The surface this nanobody covers on Ribonuclease 3, from Alphaproteobacteria, is built from helices and an adjoining loop. It mixes hydrophobic side chains with polar glutamines and exposed backbone.

Target sequence: MTFSALTKAEIGKLEQLLNHRFGDHQLLLRALTHASAVPKGPSYERLEFVGDRVLGLVLAEFFYQSCQSDDEGALSTRLHAAARQPTLAQVAQQLDIAPLVRVQTGIKAATNDSVMSDVMESLLAALYLDGGLEKVQQFVVAHWPLHIGAISQTEKDAKSRLQELAMKRGLALPRYRLISRSGADHEPVMVYGVEVEGFTEQQATGTSRKQAQQMAAAQLIDVMTVTGAGTSYDSARERNGSE

Starting nanobody: QVQLVESGGGSVQAGGSLRLSCAASGNIDGVLVYGWFRQAPGKEREGVAALVTVGGLTYYADSVKGRFTVSLDNAKNTVYLQMNSLKPEDTALYYCAAAKELLGLPPLNPEQYAYWGQGTQVTVSA

Backbone model:
Amino acid sequence: MTFSALTKAEIGKLEQLLNHRFGDHQLLLRALTHASAVPKGPSYERLEFVGDRVLGLVLAEFFYQSCQSDDEGALSTRLHAAARQPTLAQVAQQLDIAPLVRVQTGIKAATNDSVMSDVMESLLAALYLDGGLEKVQQFVVAHWPLHIGAISQTEKDAKSRLQELAMKRGLALPRYRLISRSGADHEPVMVYGVEVEGFTEQQATGTSRKQAQQMAAAQLIDVMTVTGAGTSYDSARERNGSE
Amino acid sequence: QVQLVESGGGSVQAGGSLRLSCAASGNIDGVLVYGWFRQAPGKEREGVAALVTVGGLTYYADSVKGRFTVSLDNAKNTVYLQMNSLKPEDTALYYCAAAKELLGLPPLNPEQYAYWGQGTQVTVSA
Repeated sequence: MTFSALTKAEIGKLEQLLNHRFGDHQLLLRALTHASAVPKGPSYERLEFVGDRVLGLVLAEFFYQSCQSDDEGALSTRLHAAARQPTLAQVAQQLDIAPLVRVQTGIKAATNDSVMSDVMESLLAALYLDGGLEKVQQFVVAHWPLHIGAISQTEKDAKSRLQELAMKRGLALPRYRLISRSGADHEPVMVYGVEVEGFTEQQATGTSRKQAQQMAAAQLIDVMTVTGAGTSYDSARERNGSE
Repeated sequence: QVQLVESGGGSVQAGGSLRLSCAASGNIDGVLVYGWFRQAPGKEREGVAALVTVGGLTYYADSVKGRFTVSLDNAKNTVYLQMNSLKPEDTALYYCAAAKELLGLPPLNPEQYAYWGQGTQVTVSA
């Protein structure tokens, strides 16, 4: 390495940010070293390669567990949004990583979203290699904007997803019914139910017909998916030989 | 519309233990994180411990690591804070909090949380 080593203060800051005491401080320095600083020496590219995959694994598992009604396309969309360059650069900015990056004088790499994104991935790789996967999981959950809200422009509508699921299983189309309506006309409270043959009706509340129906549909998708995965309802079906 | 009700506070001598409970009710499906916070008189509210419901990840303030343990009983929808080796500095009003989103804020940051209980008092005598 022909570039300055990390100071004790810089190591202390990084260990506090990453919540990990590193055994290999040279790994940290490499993660922060842009190729411009070491034209023929080790820089962060190989760590970035590892970090990209570790981040992908951590995010994939998080969304799989948190968004149980999502299909693969929706999960992939959420993962890409959380792992894209602007998101990584935002996290690096919030953690004030830019002053720690080793770049050659006159290079604007530390203010470049691509460089900041790469450094964030290489730091994740360093944390993984030195501290293990759980350290990366804790770090990502603590610092990433992981929005798993019910509605995304890139997600299929829950009513459409329920209809597709019913058709895929050869069942009749879902049926919706109004259970109750209360509140002022400008602030209605609506409860809708939805049923699909062979499953318990699900009910949900919303401030509109569409919202209540979407929420009820999402709940029924969860029931249909969990039942197919071996719940007590599956045990009863196994007794009857219909699984 | 998550409701959180804390209990289990009280007075104890230094070195003692207490277990706080936070019963969660209402529309609790989709809660992603529970947090414990405390506020001593004249001080800012501070994060103590947090638990992410997915994967069971836990977070602790440095001042309580090794002494406090956060846990969740899914069957009872109750979050616990086991407090051991209590010190007079732990005296505070303890709050339970919950969120259905992870906003990119640390789990011990109170701005991460949308739902709050009314708190339970813990007093530790020298």

Numbering runs sequentially along each chain, without an antibody scheme. All structures and binding effects here are computed, and it would take experiments to confirm them.

At the outset, the binder's CDR2 lies across the helices, its CDR3 hydrogen-bonds to the loop's backbone, and its CDR1 reaches target Ile148. Each variant is built on the current lead, initially this starting design, and compared with it.

Does V52L make a stronger binder, a weaker one, or no difference? A much weaker one, by prediction. Val52 in CDR2 rests against target Val141, and with leucine the nanobody has no reliable modelled placement. Both side chains are hydrophobic, so the likely problem is shape: leucine reaches farther and may crowd a spot that valine already fills.

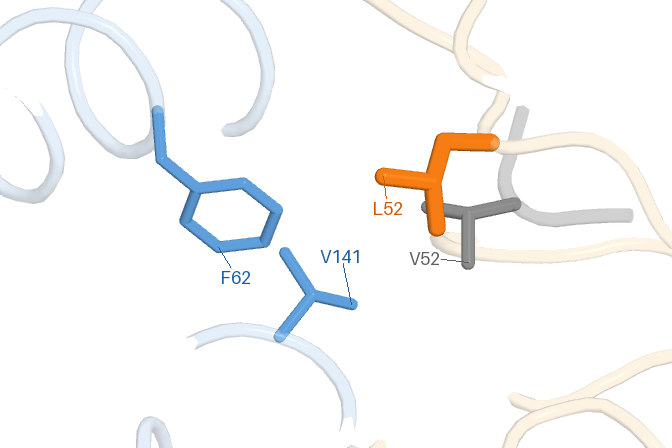
V52L beside target Phe62 and Val141, with the old side chain in gray, the new one in orange and target residues in blue. Only one of the repeated predictions is pictured each time, with dashes for its possible hydrogen bonds; the text goes by what most predictions agree on, which may be fewer bonds.

Is the effect of V54H on affinity enhancing, neutral or detrimental? It is predicted to be strongly detrimental. Binder Val54 sits against Gln65 and Ser66 at the end of a target helix, and the histidine variant yields no well-defined complex. A larger, more polar ring may fit poorly where the compact valine lies.

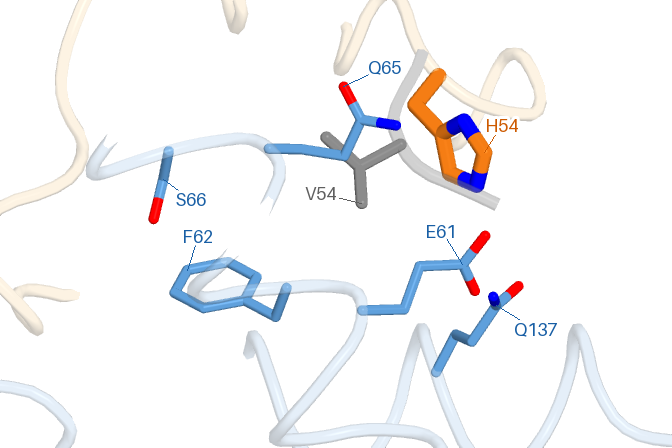
V54H with target Glu61, Phe62, Gln65, Ser66 and Gln137.

With Y59T/L102Y, does the binder become less sticky toward the target? Yes, far less in the model, which can no longer place it with confidence. Tyr59 in CDR2 leans on target Gln138 and hydrogen-bonds to its backbone. Leu102 in CDR3 nestles against target Phe62 and Leu146, pairing backbones with the latter. Threonine is probably too short to replace the tyrosine, and tyrosine may be too bulky at 102, but either mutation could be responsible.

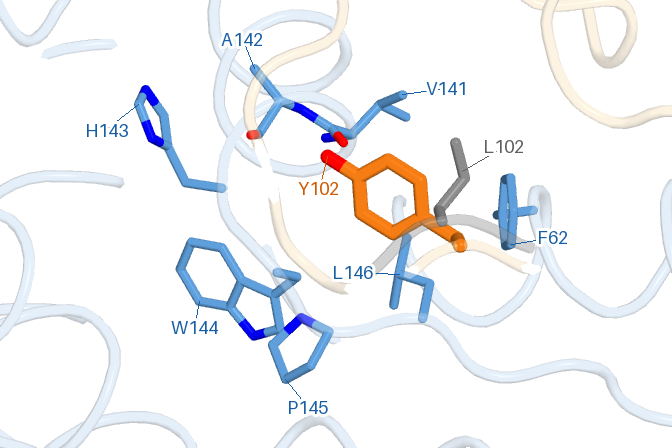
L102Y laid onto the earlier design's pose, near target Phe62, Val141 and Leu146.

Where does G104Y belong: stronger, weaker or unchanged? Predicted binding is much weaker. Gly104 in CDR3 shares a backbone hydrogen bond with target Trp144, and with tyrosine no convincing binding arrangement emerges. Glycine allows close approaches and unusual backbone angles, and this pairing may depend on them.

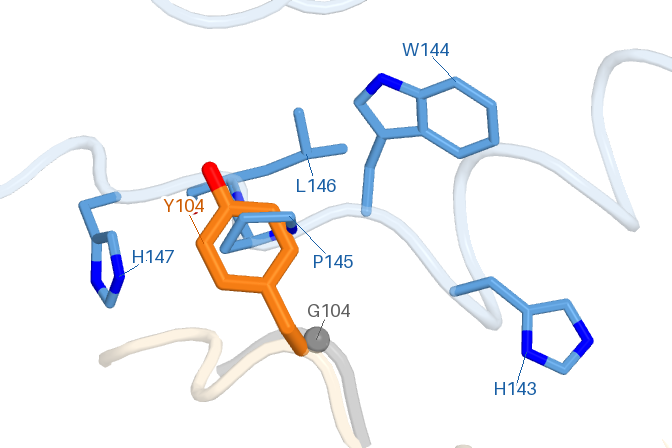
G104Y superimposed on the earlier design's pose, along target residues His143 to His147.

How should we classify the effect of G55L/L57P on affinity? As highly detrimental in the prediction, with the binder's position left unresolved. In CDR2, Gly55 only grazes target Gln65, while Leu57 covers target Gln137, Gln138 and Val141. Proline shortens that side chain and constrains the backbone just as the nearby glycine is lost. Together they may distort CDR2, though their separate effects are unknown.

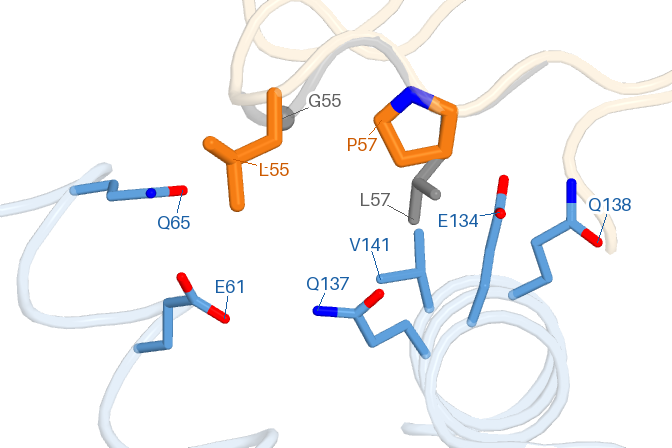
G55L/L57P laid onto the earlier design's pose, with target Gln65, Gln137, Gln138 and Val141 among the residues shown.

Does L32W make the nanobody less sticky? No, it is predicted to become stickier, and this variant becomes the current lead. Leu32 in CDR1 touches target Ile148, whereas tryptophan meets target Phe62. The binder shifts, bringing its Tyr59 against target Val141 as its Val52 and Leu57 leave that residue, and binder Leu102 loses its backbone bond to target Leu146. The broad aromatic contact plausibly helps outweigh those losses.

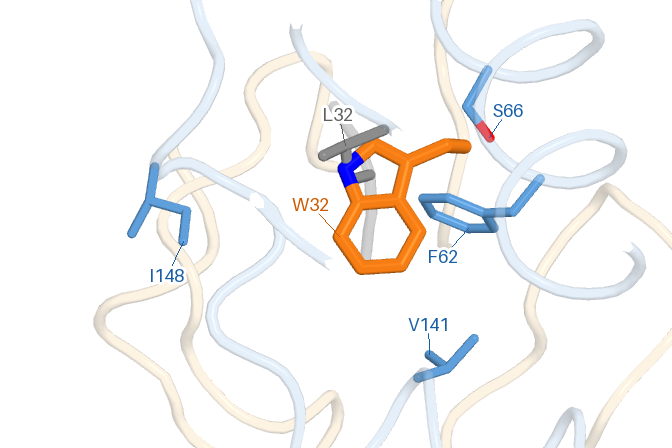
L32W with target Phe62, Ser66, Val141 and Ile148.

With binder Trp32 in place, does G104Y give a stronger binder, a weaker one or no change? Again the prediction is a much weaker one, with no dependable docking position. In the current lead, binder Gly104 merely skims the target loop from Trp144 to His147. Such light contact need not mean spare room, and CDR3 may still need glycine to hold its shape.

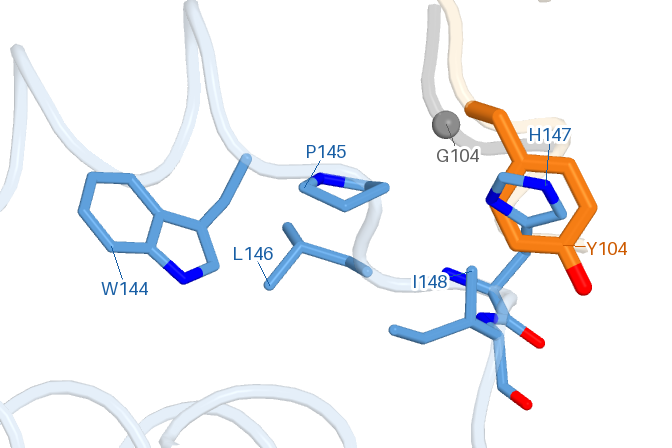
G104Y overlaid on the earlier design's pose, beside target residues Trp144 to Ile148.

Is L57M/P106G enhancing, neutral or detrimental? Detrimental to computed affinity. Binder Met57 keeps leucine's contacts with target Gln137 and Gln138 and trades Glu134 for Val141. In CDR3, Gly106 forms a backbone hydrogen bond with target Ala142, which proline only brushes.

The nanobody also moves. Its Val52 and Leu102 gain target Val141 and Ile148, respectively, but its Trp32 leaves target Phe62 and its Tyr59 leaves Val141. Those lost aromatic contacts may cost more than the new ones return, though neither mutation can be blamed alone.

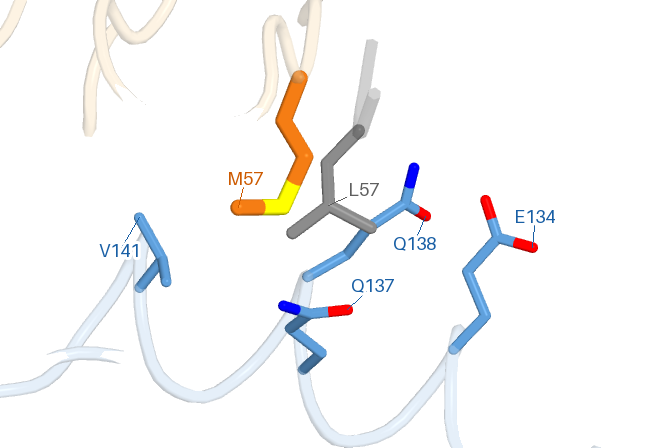
L57M with target Glu134, Gln137, Gln138 and Val141.

Does the binder lose stickiness with W32H/Y59R? Yes, a great deal by prediction, and no trustworthy complex remains. Binder Trp32 covers target Phe62, while binder Tyr59 lies against target Gln138 and Val141 and bonds to the Gln138 backbone. Histidine offers less hydrophobic surface, and arginine replaces a rigid ring with a flexible, charged chain. Either could undermine the fit.

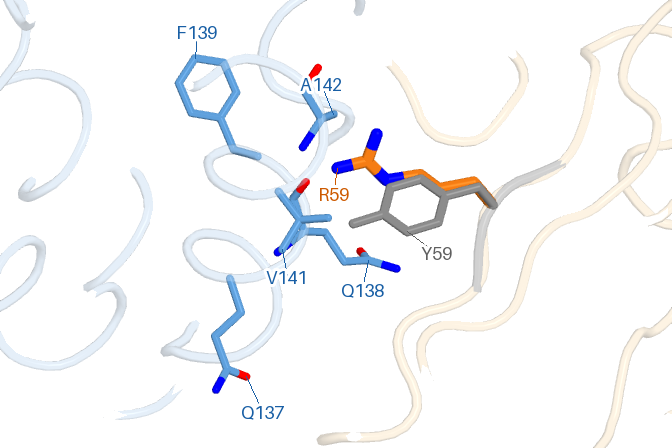
Y59R laid onto the earlier design's pose, near target Gln138, Val141 and Ala142.

Which bin fits V54Q/Y59Q: stronger, weaker or no change? Much weaker, according to the model, which settles on no clear placement. Binder Val54 contacts target Gln65 in the current lead, and binder Tyr59 spans target Gln138 and Val141. Glutamines might seem natural partners for a glutamine-rich surface, but these flexible, polar replacements probably sacrifice close packing at one or both positions.

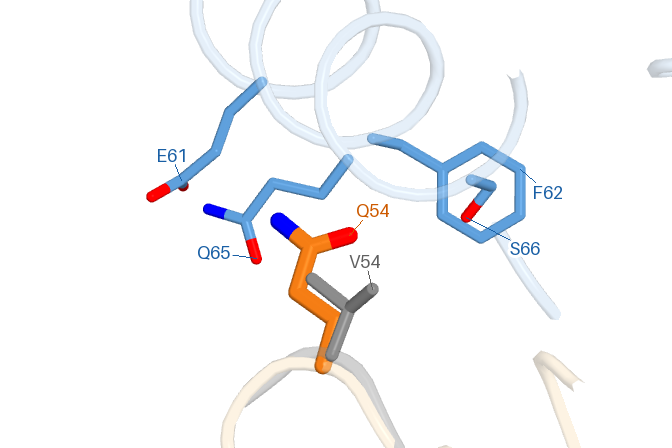
V54Q superimposed on the earlier design's pose, with target Glu61, Phe62, Gln65 and Ser66.

Would you call L57K enhancing, neutral or detrimental? The computed effect on affinity is severely detrimental, leaving the binding geometry uncertain. Binder Leu57 lies along target Glu134, Gln137 and Gln138. Lysine could in principle pair with the glutamate, but leucine may be using the carbon-rich stems of these polar residues, where a charge would be costly to bury.

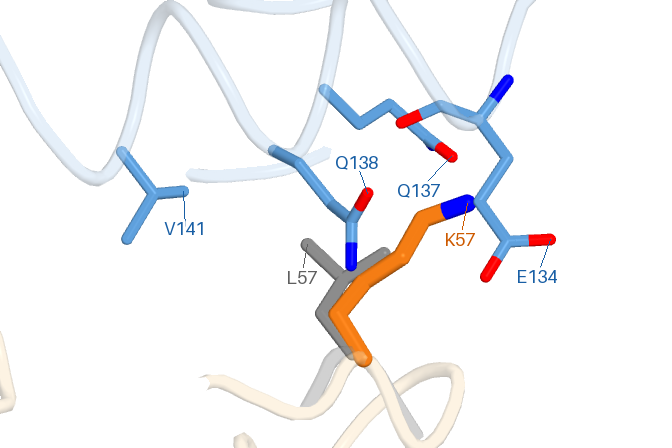
L57K laid onto the earlier design's pose, beside target Glu134, Gln137, Gln138 and Val141.

Is the L57I/L102I variant less sticky? Yes, it is expected to be far less sticky, and it has no reliable bound position. Binder Leu57 follows the target helix around Gln137, while binder Leu102 fits against target Phe62, Phe63 and Leu146. Isoleucine preserves size and hydrophobicity but branches next to the backbone, which suggests that shape matters at one or both sites in this lead.

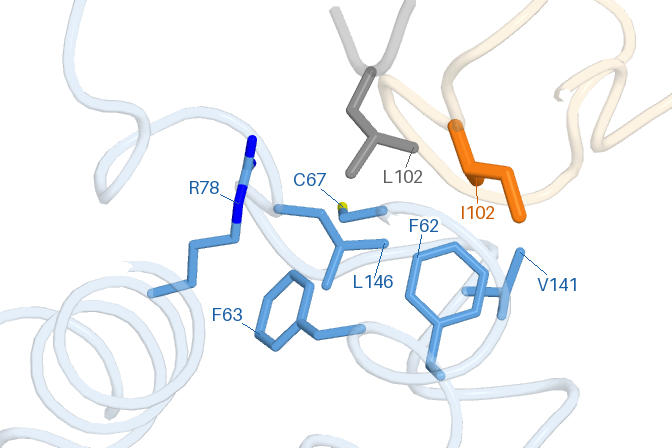
L102I overlaid on the earlier design's pose, among target residues including Phe62, Phe63 and Leu146.

Does L57D sort as stronger, weaker or unchanged? As a much weaker predicted binder, without a well-defined complex. Aspartate puts a short, negative side chain where binder Leu57 meets target Glu134, Gln137 and Gln138. Repulsion from the glutamate may contribute, but since lysine also fares badly, losing a nonpolar contact is the simpler explanation.

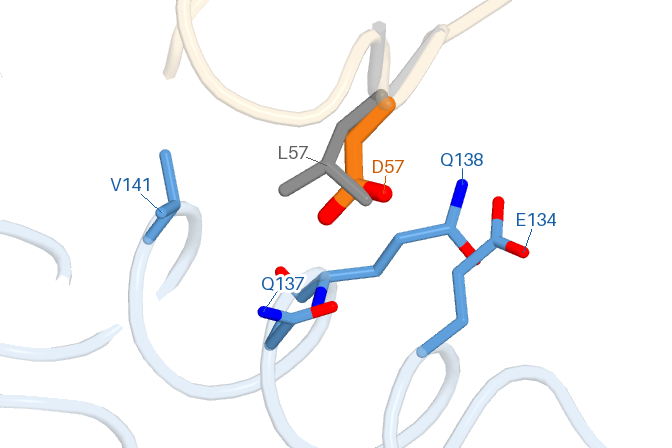
L57D laid onto the earlier design's pose, with target Glu134, Gln137, Gln138 and Val141.

What is the effect of G55F on affinity: enhancing, neutral or detrimental? Strongly enhancing in the prediction, so it joins L32W in the current lead. Binder Gly55 has no consistent target contact, whereas phenylalanine reaches target Glu61, Phe62, Gln65, Gln137 and Val141. Its ring appears to fill unused space between the helices, with Phe62 and Val141 as hydrophobic partners.

As the binder resettles, its Trp32 gains target Leu146, and its Val52 and Leu57 return to target Val141, which its Tyr59 gives up. The earlier G55L/L57P result evidently does not mean that position 55 needs glycine.

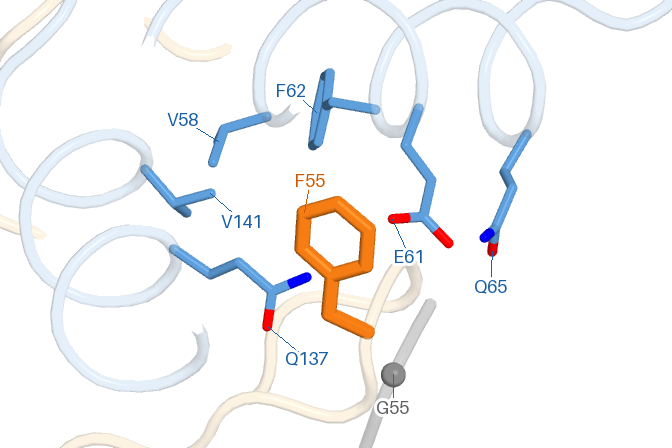
G55F with target Val58, Glu61, Phe62, Gln65, Gln137 and Val141.

Does L105I/P106G leave the binder less sticky? No, modelled binding is stickier, and both CDR3 mutations enter the current lead. Binder residue 105 only brushes target Ala142 as either leucine or isoleucine. At 106, proline's glancing contact with Ala142 becomes a hydrogen bond between backbones. Glycine has the backbone NH that proline lacks, making this a plausible source of the gain. Still, P106G is never tested alone, and the same bond appears in the unsuccessful L57M/P106G variant.

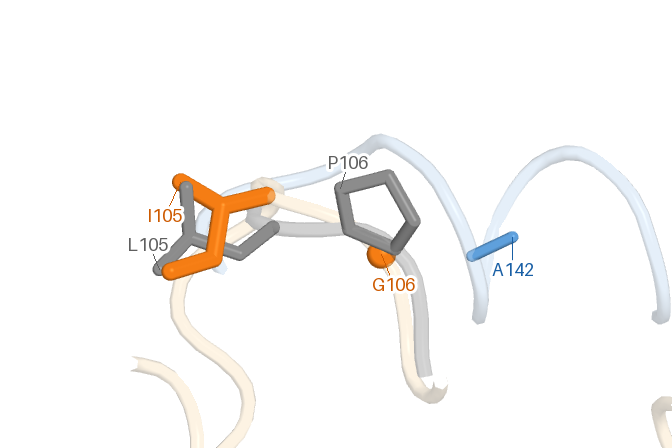
L105I/P106G beside target Ala142.

Is Y59L/L102I a stronger binder, a weaker one or about the same? A weaker one, by prediction. Binder Tyr59 contacts target Gln138 and Ala142 and bonds to the Gln138 backbone, while leucine retains only a faint touch on Ala142. Binder Ile102 keeps the contacts with target Phe62 and Leu146 and the hydrogen bonds to Leu146 and His147, and it adds Val141. Binder Leu57 also picks up target Glu134. The lost tyrosine is therefore the likelier cause, although the pair does not isolate it.

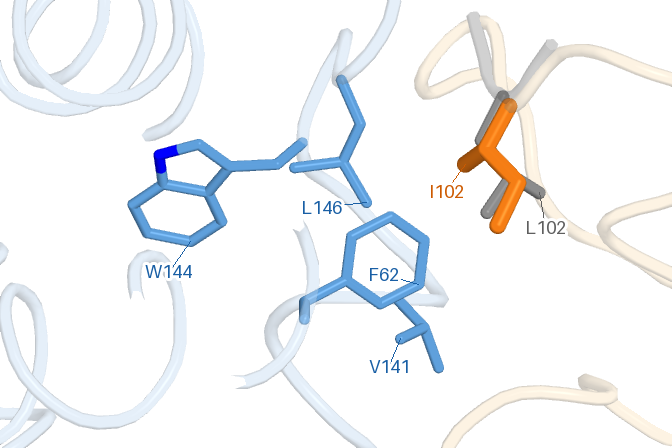
L102I with target Phe62, Val141, Trp144 and Leu146.

Does E101S count as enhancing, neutral or detrimental? It is strongly detrimental to predicted affinity. Both glutamate and serine at this CDR3 position touch target His147, but the binder shifts. Its Leu102 loses the bond to the His147 backbone, while its Tyr115 gains a hydrogen bond to target Asp222. The longer, negative glutamate may help align CDR3 against the histidine, though these contacts do not fully explain so large a drop.

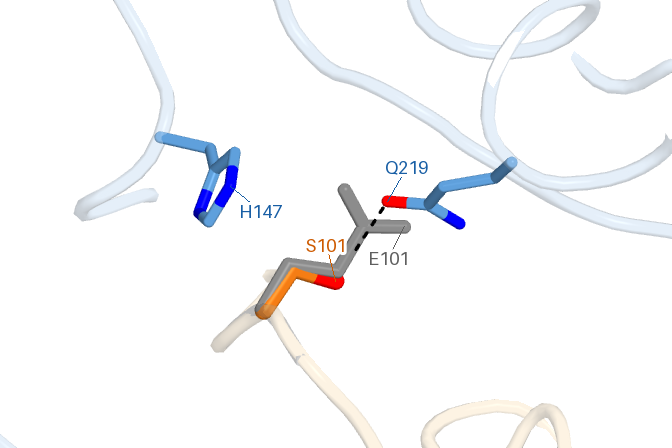
E101S with target His147 and Gln219, the old binder laid onto the new pose.

The best design overall is L32W/G55F/L105I/P106G, which has a confidently modelled interface and is predicted to bind far better than the starting nanobody.

Final sequence: QVQLVESGGGSVQAGGSLRLSCAASGNIDGVWVYGWFRQAPGKEREGVAALVTVFGLTYYADSVKGRFTVSLDNAKNTVYLQMNSLKPEDTALYYCAAAKELLGIGPLNPEQYAYWGQGTQVTVSA

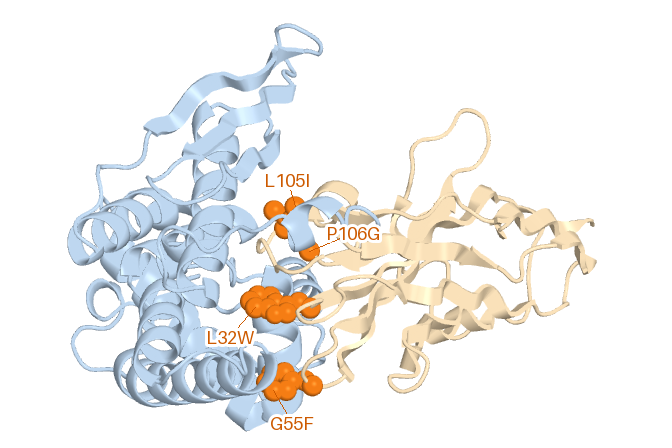
The whole final complex, with the target in pale blue, the binder in pale orange and side chains that differ from the start as orange spheres.

So what does this target want from a binder? The predictions favor hydrophobic coverage of target Phe62 and Val141. Tryptophan at binder position 32 and phenylalanine at 55 each help as single mutations, and both meet Phe62. Around them, CDR2 does best with compact valines at 52 and 54, leucine at 57, and a tyrosine at 59 that can hydrogen-bond to the backbone of target Gln138.

In CDR3, the predictions favor close backbone pairing. Binder Leu102 bonds to target Leu146 and His147 while its side chain meets Phe62, and binder Glu101 rests against His147. Glycines at binder positions 104 and 106 pair with target Trp144 and Ala142, with the benefit at 106 seen only alongside isoleucine at 105. The changes to avoid are extra bulk at binder positions 52, 54 or 104, a charge of either sign at 57, and shortening Glu101 to serine. Binder Tyr59 is also worth keeping, since every variant that replaces it fares worse, although each carries a second mutation.